A nanobody against the helices and loops of a bacterial SMc04008-like domain

The surface covered by this nanobody lay on a bacterial SMc04008-like domain-containing protein and was formed by two stretches of helix and loop. One offered small, mostly nonpolar side chains leading into a charged loop. The other offered an accessible glycine backbone, hydrophobic side chains and a polar rim.

Target sequence: MTDPKTETIPDIRTASMAMSPDDIRNAEAAAFRRLLSHLAARPDVQNIELMNLAGFCRNCLANWYRDAATEAGHPIDKDAARLHVYGMPYEEWRALNQREATDDQKQAFERNRPQE

Starting nanobody: QVQLQESGGGLVQPGGSLRLSCAASGFTTDNTYWSWVRQAPGEGREWVSGILQSNGKTDYADSVKGRFTIARDNVKNTLYLLMDSLKSDDTAVYYCAKFEVIELPYGFRVKASWGQGTQVTVSS

Co-folded model of the target and the binder:
Amino acid sequence: MTDPKTETIPDIRTASMAMSPDDIRNAEAAAFRRLLSHLAARPDVQNIELMNLAGFCRNCLANWYRDAATEAGHPIDKDAARLHVYGMPYEEWRALNQREATDDQKQAFERNRPQE
Amino acid sequence: QVQLQESGGGLVQPGGSLRLSCAASGFTTDNTYWSWVRQAPGEGREWVSGILQSNGKTDYADSVKGRFTIARDNVKNTLYLLMDSLKSDDTAVYYCAKFEVIELPYGFRVKASWGQGTQVTVSS
Repeated sequence: MTDPKTETIPDIRTASMAMSPDDIRNAEAAAFRRLLSHLAARPDVQNIELMNLAGFCRNCLANWYRDAATEAGHPIDKDAARLHVYGMPYEEWRALNQREATDDQKQAFERNRPQE
Repeated sequence: QVQLQESGGGLVQPGGSLRLSCAASGFTTDNTYWSWVRQAPGEGREWVSGILQSNGKTDYADSVKGRFTIARDNVKNTLYLLMDSLKSDDTAVYYCAKFEVIELPYGFRVKASWGQGTQVTVSS
């Protein structure tokens, strides 16, 4: 009797295309670059709003990028990772775009504290 | 050098109105965010209002909602802040800011610009 976990699922790549491991990594990297530039075009969206909506923000993405760089053998500091994600020095970004959190946002943030 | 020029500030009485203008030079892309930021004496900078170039979405600080209106004129490349029902707490230097995303082959940069500021004084 065959193990049910070994039943084949149709290979979607046969229906569209096959990607090498390098092709997959390149596509993921390009998608991440697009995510970052898309977020950068929305400086009206506050980090606390992202945290309250989805449980992560731009600083989370910077931390994840920093962690990935370290695992790849190229450790970088916090400011370099933030520069990569924000496209500018973080302190300048805060001066231009950061707003004081409302009481409702602060209360929601305490309920949803970051999970990093 | 100077990409943004504010004007329209002045002295007004409580309940009065002003219109601030910010003339921008140079090309503006859809990846631009315009804002007004103010700074009262001895205070840090406070974001007041912003507008997205791409879709015209506007946002306001709670302290100015219903009293201030942000608008832009794409033909004149000018940002406006219409201020009604002014209060003494609105006394500050008002700065126009432009935040641009510049696409690069393997990433992007953000260019941020500030104007020189224009004084608004609300006093009886």

Residues are numbered sequentially along each chain, without an antibody numbering scheme. A script chose the changes, and each mutant was made from and compared with the working design, the best up to that point. All structures, and the direction in which each change moved binding, were computed and were never checked by experiment.

The first mutant, L52I+Y106P, came out far behind in the prediction. Binder L52 in CDR2 had rested against target R42 and D44, while Y106 in CDR3 only grazed target R33. The mutant could not be placed reliably. Isoleucine branches closer to the backbone and proline restricts a loop, so either could have altered the fit.

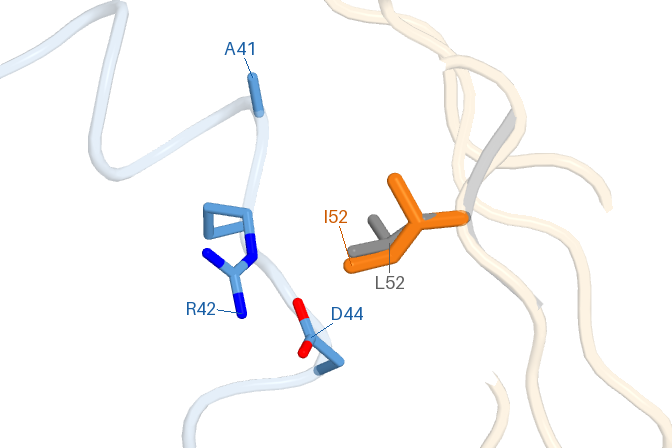
L52I is overlaid on the earlier pose near target A41, R42 and D44, with the old side chain gray, the new one orange and the target blue. Here and below, any dashes link polar atoms that lie close in one sampled model; the text follows the consensus of the predictions, so the two can differ.

E103N left predicted affinity about the same. Glutamate and asparagine at this CDR3 position both merely brushed target S37, suggesting that the negative charge contributed little.

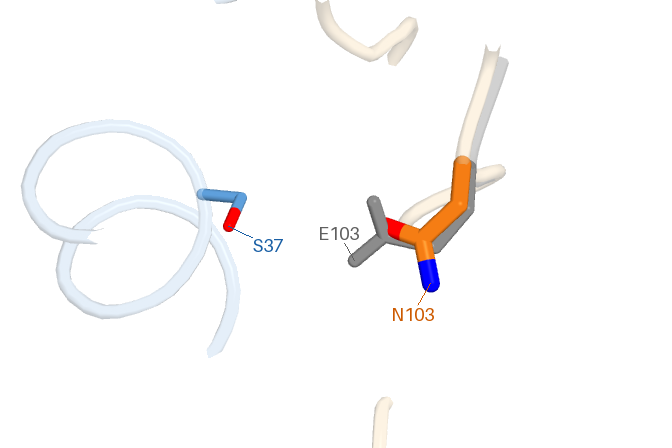
E103N is shown beside target S37.

With L52N+Y106D, the modelled interaction got much weaker. A polar amide replaced the leucine lying against target R42 and D44, and an acid replaced the tyrosine near target R33. No dependable pose emerged. Loss of the leucine's packing would fit both mutants at binder position 52, but each also removed Y106.

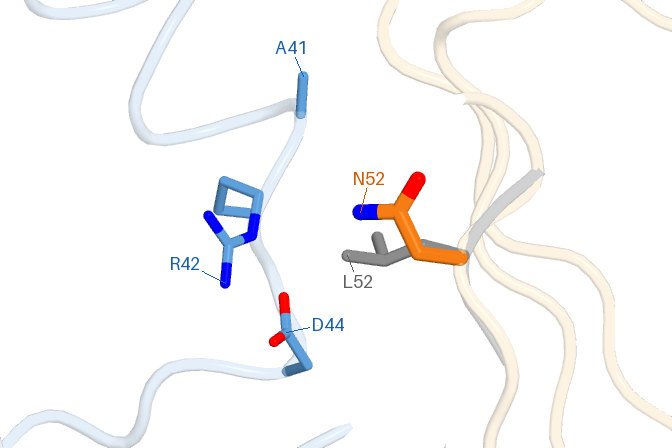
L52N is overlaid on the earlier pose near target A41, R42 and D44.

Y33I+V110A was predicted to destabilize the complex greatly. Binder Y33 in CDR1 had covered target P43 and D44, and V110 in CDR3 had lain against target G87 and M88, with a backbone hydrogen bond to G87. Both replacements were smaller and may have left gaps, although the mutant's placement was too uncertain to show this.

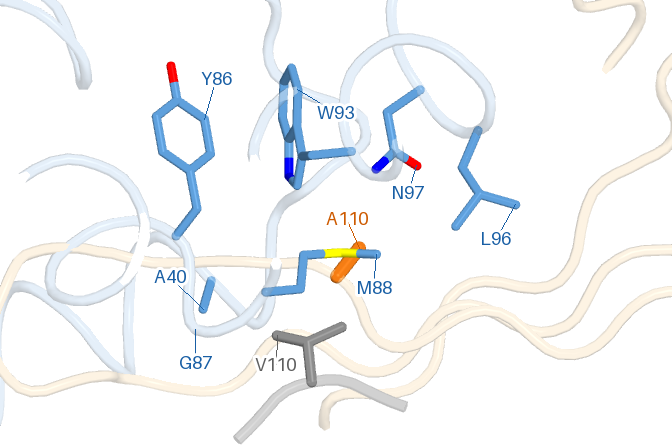
V110A is overlaid on the earlier pose among target residues including G87, M88 and W93.

S54R made no appreciable difference to the prediction. Neither serine nor arginine at this CDR2 position kept a steady hold on the target. Nearby, binder D59 came to rest against target R99, without evident benefit.

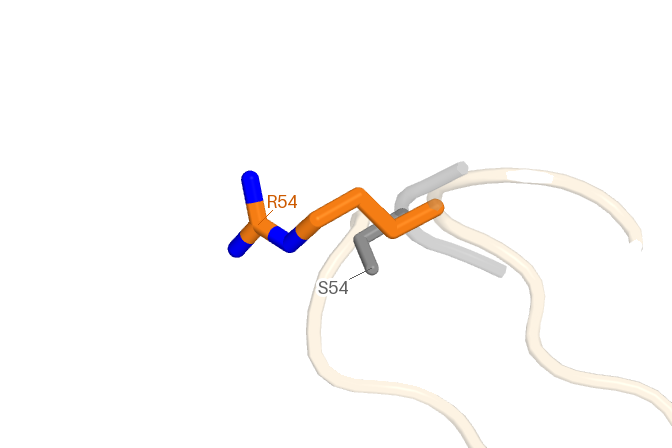
S54R is shown with no target residue close enough to draw.

R109T came out level in the prediction. The CDR3 arginine had only skimmed target G87, whereas threonine formed a hydrogen bond to its backbone. Such a bond competes with bonds to water, which may be why it brought no clear gain.

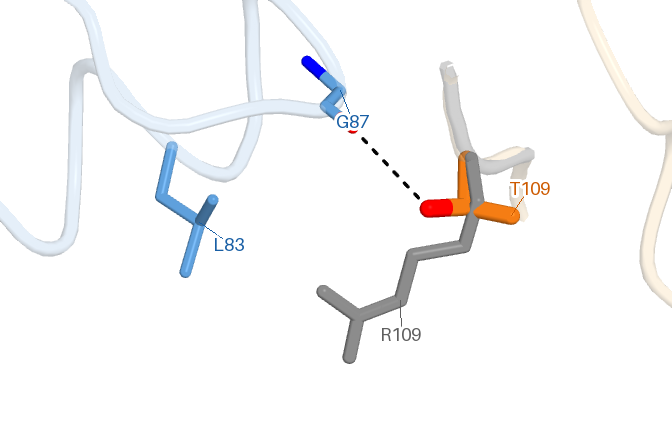
R109T is shown with target L83 and G87.

Predicted affinity was much lower for N31D. The CDR1 asparagine had made only glancing contact with target A41, and the mutant had no trustworthy pose. Aspartate has nearly the same shape but adds a charge and removes a hydrogen bond donor. The old contact did not explain so large a loss.

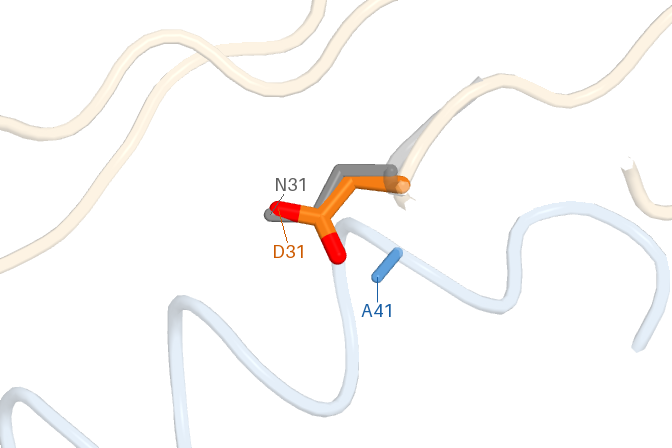
N31D is overlaid on the earlier pose beside target A41.

Y33F+R109A fell far behind in the prediction. It removed the hydroxyl from the ring over target P43 and D44 and shortened the side chain near target G87. With no reliable model of the complex, the loss could not be assigned to either change.

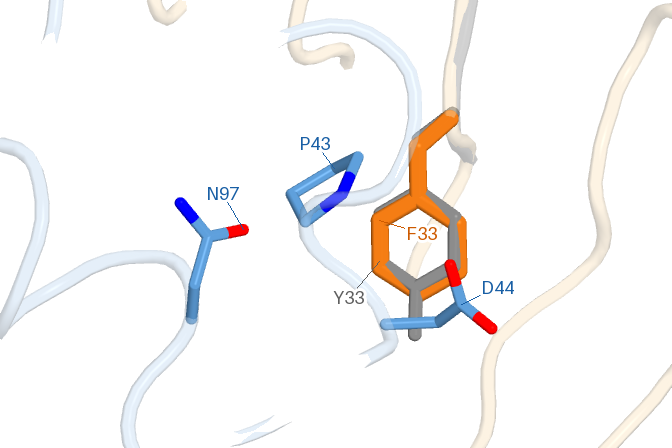
Y33F is overlaid on the earlier pose near target P43, D44 and N97.

The modelled interaction was essentially unchanged by T29S. This CDR1 position had no persistent target contact with or without the threonine methyl group. The starting nanobody was still the working design.

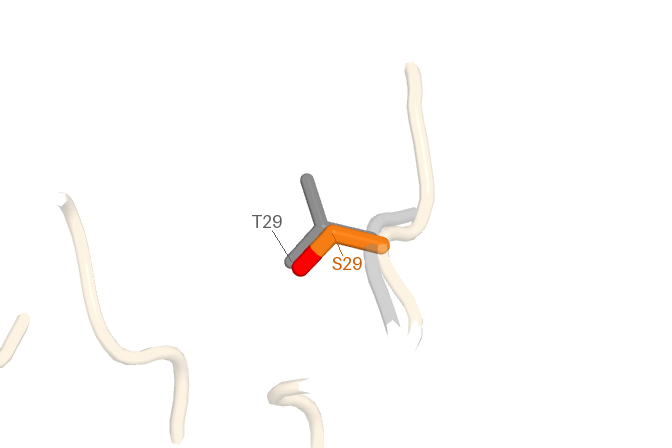
T29S is shown with no target residue in drawing range.

F99Q came out ahead in the prediction and became the working design. The CDR3 phenylalanine had sat among target P43, M88, W93, L96 and N97. Glutamine gave up the contacts with M88 and W93, kept those with P43 and L96, and formed a hydrogen bond to N97. Although the site looked largely hydrophobic, an amide partner for the target's asparagine apparently suited it better than a broad ring.

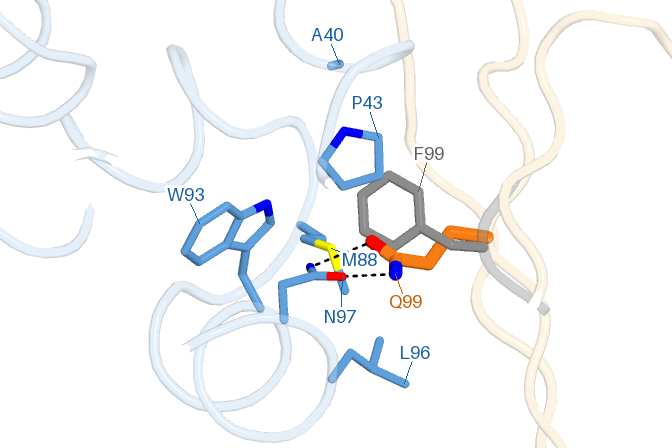
F99Q is shown among target P43, M88, W93, L96 and N97.

Y33F+E103R left predicted affinity roughly where it was. Phenylalanine preserved the packing against target P43 and D44. Binder E103, which in this working design was hydrogen bonded to target S37, gave way to an arginine with no lasting contact. Neither that bond nor the tyrosine hydroxyl seemed essential here, so the earlier loss with Y33F may have depended on R109A or on the F99 background.

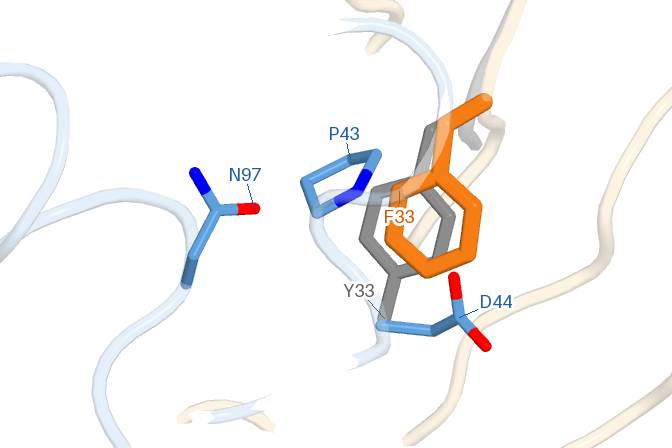
Y33F is shown with target P43, D44 and N97.

For Y106F+F108E, the prediction was a strongly destabilized complex. Binder F108 in CDR3 had bridged the two stretches of the target, touching L36, S37 and A40 on one side and Y86 and G87 on the other. The mutant found no convincing pose. Burying a carboxylate in that mostly nonpolar patch was the likelier cost, though the change at the peripheral binder Y106 was not tested alone.

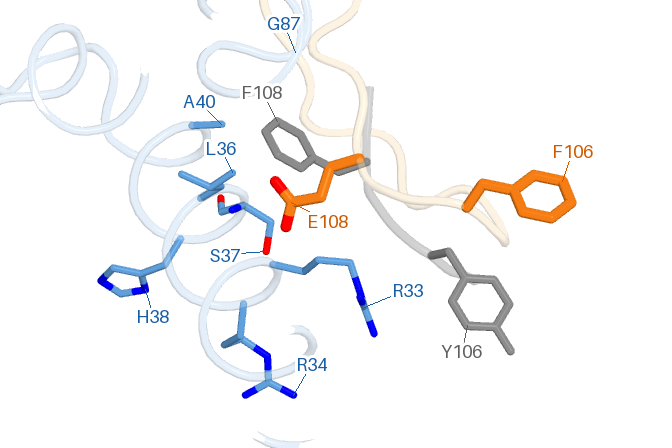
Y106F+F108E is overlaid on the earlier pose near target R33, L36, S37, A40 and G87.

Y33R+S54R was predicted to stabilize the complex, and both changes were carried forward. The binder's new R33 retained the packing against target P43 and D44 and added a hydrogen bond to N97, as arginine can with its long aliphatic stem and polar tip. Binder S35 and W47 gained hydrogen bonds to the backbone of target L96, and binder R45 settled against target A95. Binder R54 again made no steady contact. Since S54R alone had been neutral, Y33R was the more probable source of the gain, although that comparison came from an earlier background.

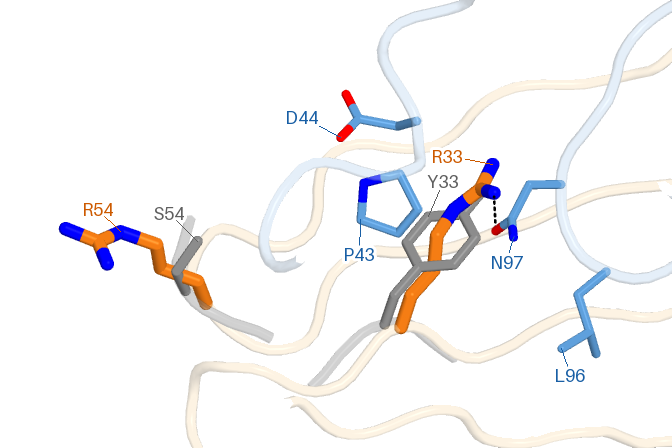
Y33R+S54R is shown with target P43, D44, L96 and N97.

S35L made the modelled interaction much weaker. Leucine at the end of CDR1 touched target L96 but could not reproduce the serine's hydrogen bond to its backbone. In the binder framework, W47 lost both its bond and its packing with target L96, and R45 lost contact with target A95. The larger side chain probably pushed this closely fitted region apart.

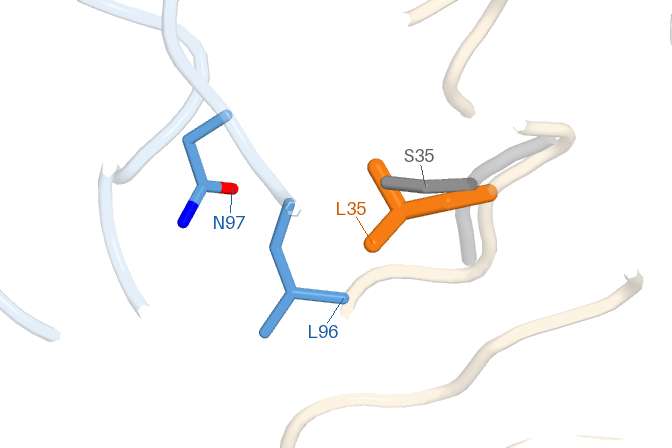
S35L is shown beside target L96 and N97.

N31T came out about even in the prediction. The faint contact with target A41 disappeared, while neighbouring binder T32 gained contacts with target A41 and P43. Against this, binder L52 left target D44, binder V101 left target A41, and binder R54 approached the like charge of target R42. These shifts may have cancelled. The tolerance of threonine suggested that charge had been the difficulty with N31D, albeit in a different background.

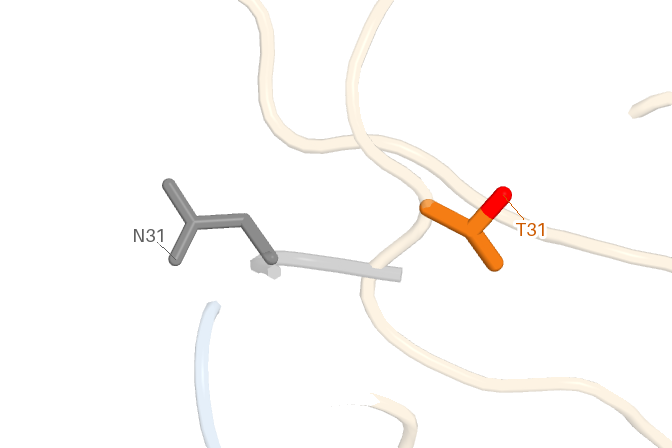
N31T is shown with the old binder overlaid on the new pose and no target residue close enough to draw.

Predicted affinity was lower with the reversion Q99F. The ring regained target M88 and W93 but lacked the hydrogen bond to N97 and the contact with L96. Binder W47 also lost its packing against target L96, and binder V110 its backbone bond to target G87. A new bond from binder R33 to the backbone of target N97 evidently did not compensate. Glutamine was thus favored over phenylalanine in two backgrounds.

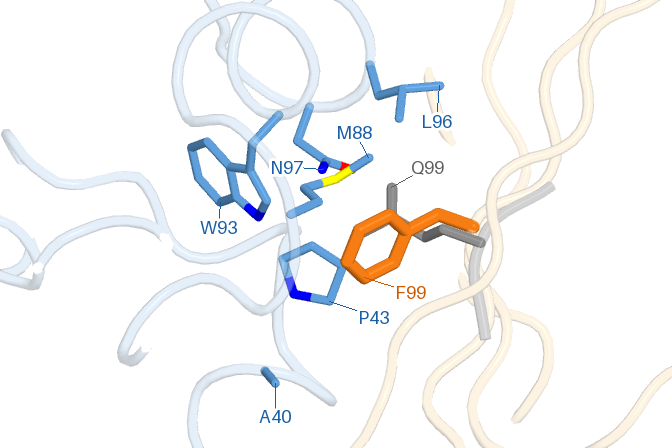
Q99F is shown among target P43, M88, W93, L96 and N97.

D59L+F108Y ended far behind the working design in the prediction. Binder D59 in CDR2 had formed a salt bridge with target R99, which leucine could not make, and tyrosine added a hydroxyl to the ring lodged between target L36, A40 and Y86. Either could have been costly, and no reliable pose was available to separate them.

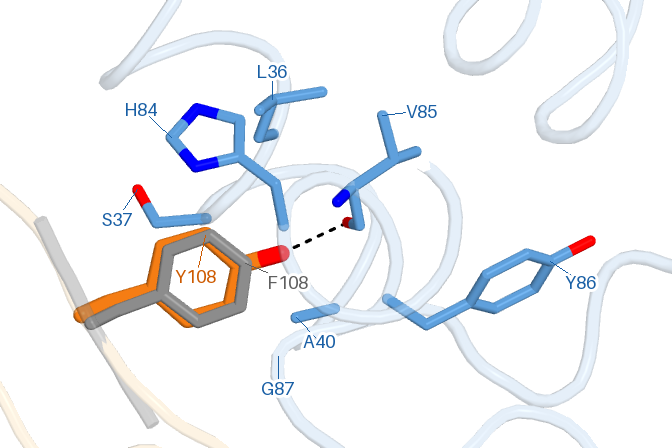
F108Y is shown among target L36, S37, A40, Y86 and G87.

V110L was predicted to destabilize the complex. Leucine kept the backbone bond to target G87 and the packing against G87 and M88, and it also reached target A40. The contacts offered no clear explanation, though the longer side chain may have fitted with some strain.

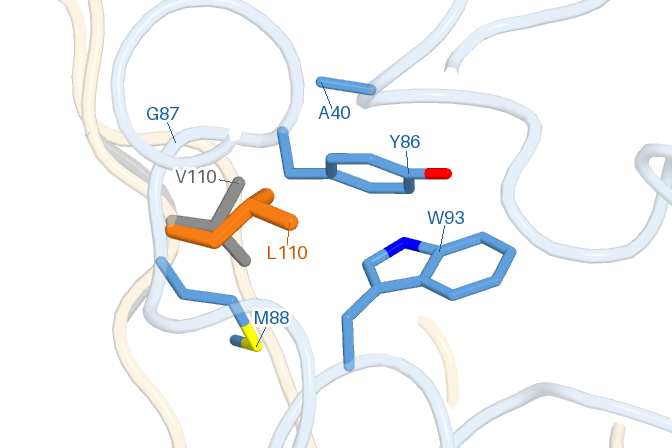
V110L is shown with target A40, G87, M88 and W93.

With R33Y+A112P, the modelled interaction got weaker. Tyrosine still covered target P43 and D44 but made no hydrogen bond to N97, and binder S35 and W47 lost their hold on target L96. In CDR3, proline pressed against target M88 and E92, which alanine had hardly reached. Binder E103 gained a bond to target S37, while binder D59 drew near the like charge of target D44. The lost bonds mirrored those gained with Y33R+S54R, pointing to the arginine at position 33, but an effect of proline could not be excluded.

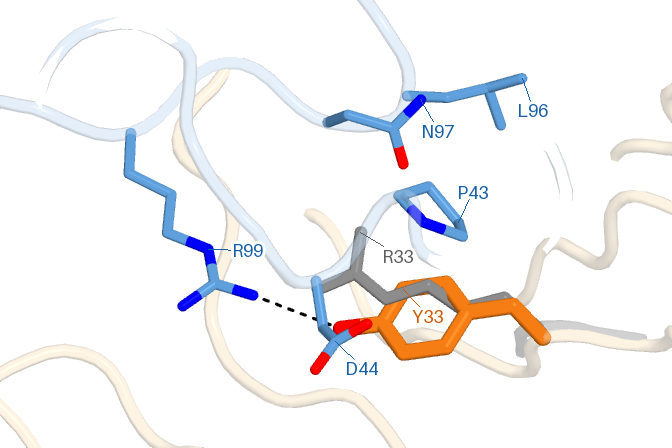
R33Y is shown with target P43, D44, L96, N97 and R99.

The best design overall was Y33R+S54R+F99Q, which came out far ahead of the starting nanobody in the prediction and had a confidently modelled interface.

Final nanobody: QVQLQESGGGLVQPGGSLRLSCAASGFTTDNTRWSWVRQAPGEGREWVSGILQRNGKTDYADSVKGRFTIARDNVKNTLYLLMDSLKSDDTAVYYCAKQEVIELPYGFRVKASWGQGTQVTVSS

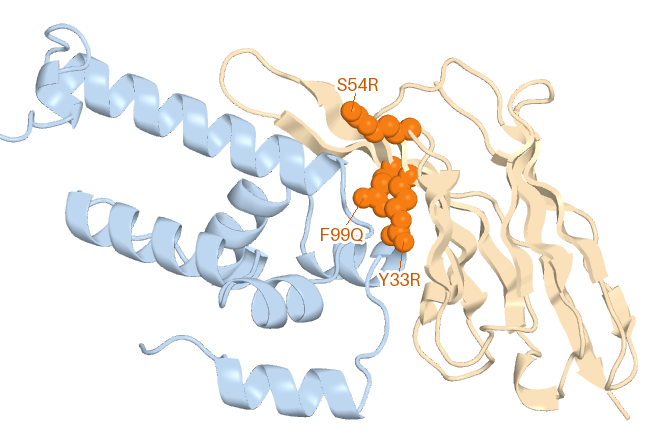
The whole final complex is shown with the target pale blue, the binder pale orange and the side chains that differ from the start as orange spheres.

The predictions favored a binder that supplied polar partners to target L96 and N97. Glutamine at binder position 99 and, less directly demonstrated, arginine at 33 bonded to target N97 while lying against P43. A small serine at binder position 35 and the framework W47 bonded to the backbone of target L96. Around this centre, the favored design kept phenylalanine at 108 in the patch by target L36, A40 and Y86, compact valine at 110 along target G87, leucine at 52 by target D44, and aspartate at 59 opposite target R99. The evidence for binder positions 52, 59 and 108 came only from paired changes.

Binder positions 29, 54 and 103 tolerated the replacements tried. The predictions disfavored leucine's bulk at 35 or 110, a phenyl ring at 99, a negative charge at 31, and probably a polar or charged group at 108. On this surface, extra nonpolar contact was predicted to be a poor exchange for the hydrogen bonds to target L96 and N97.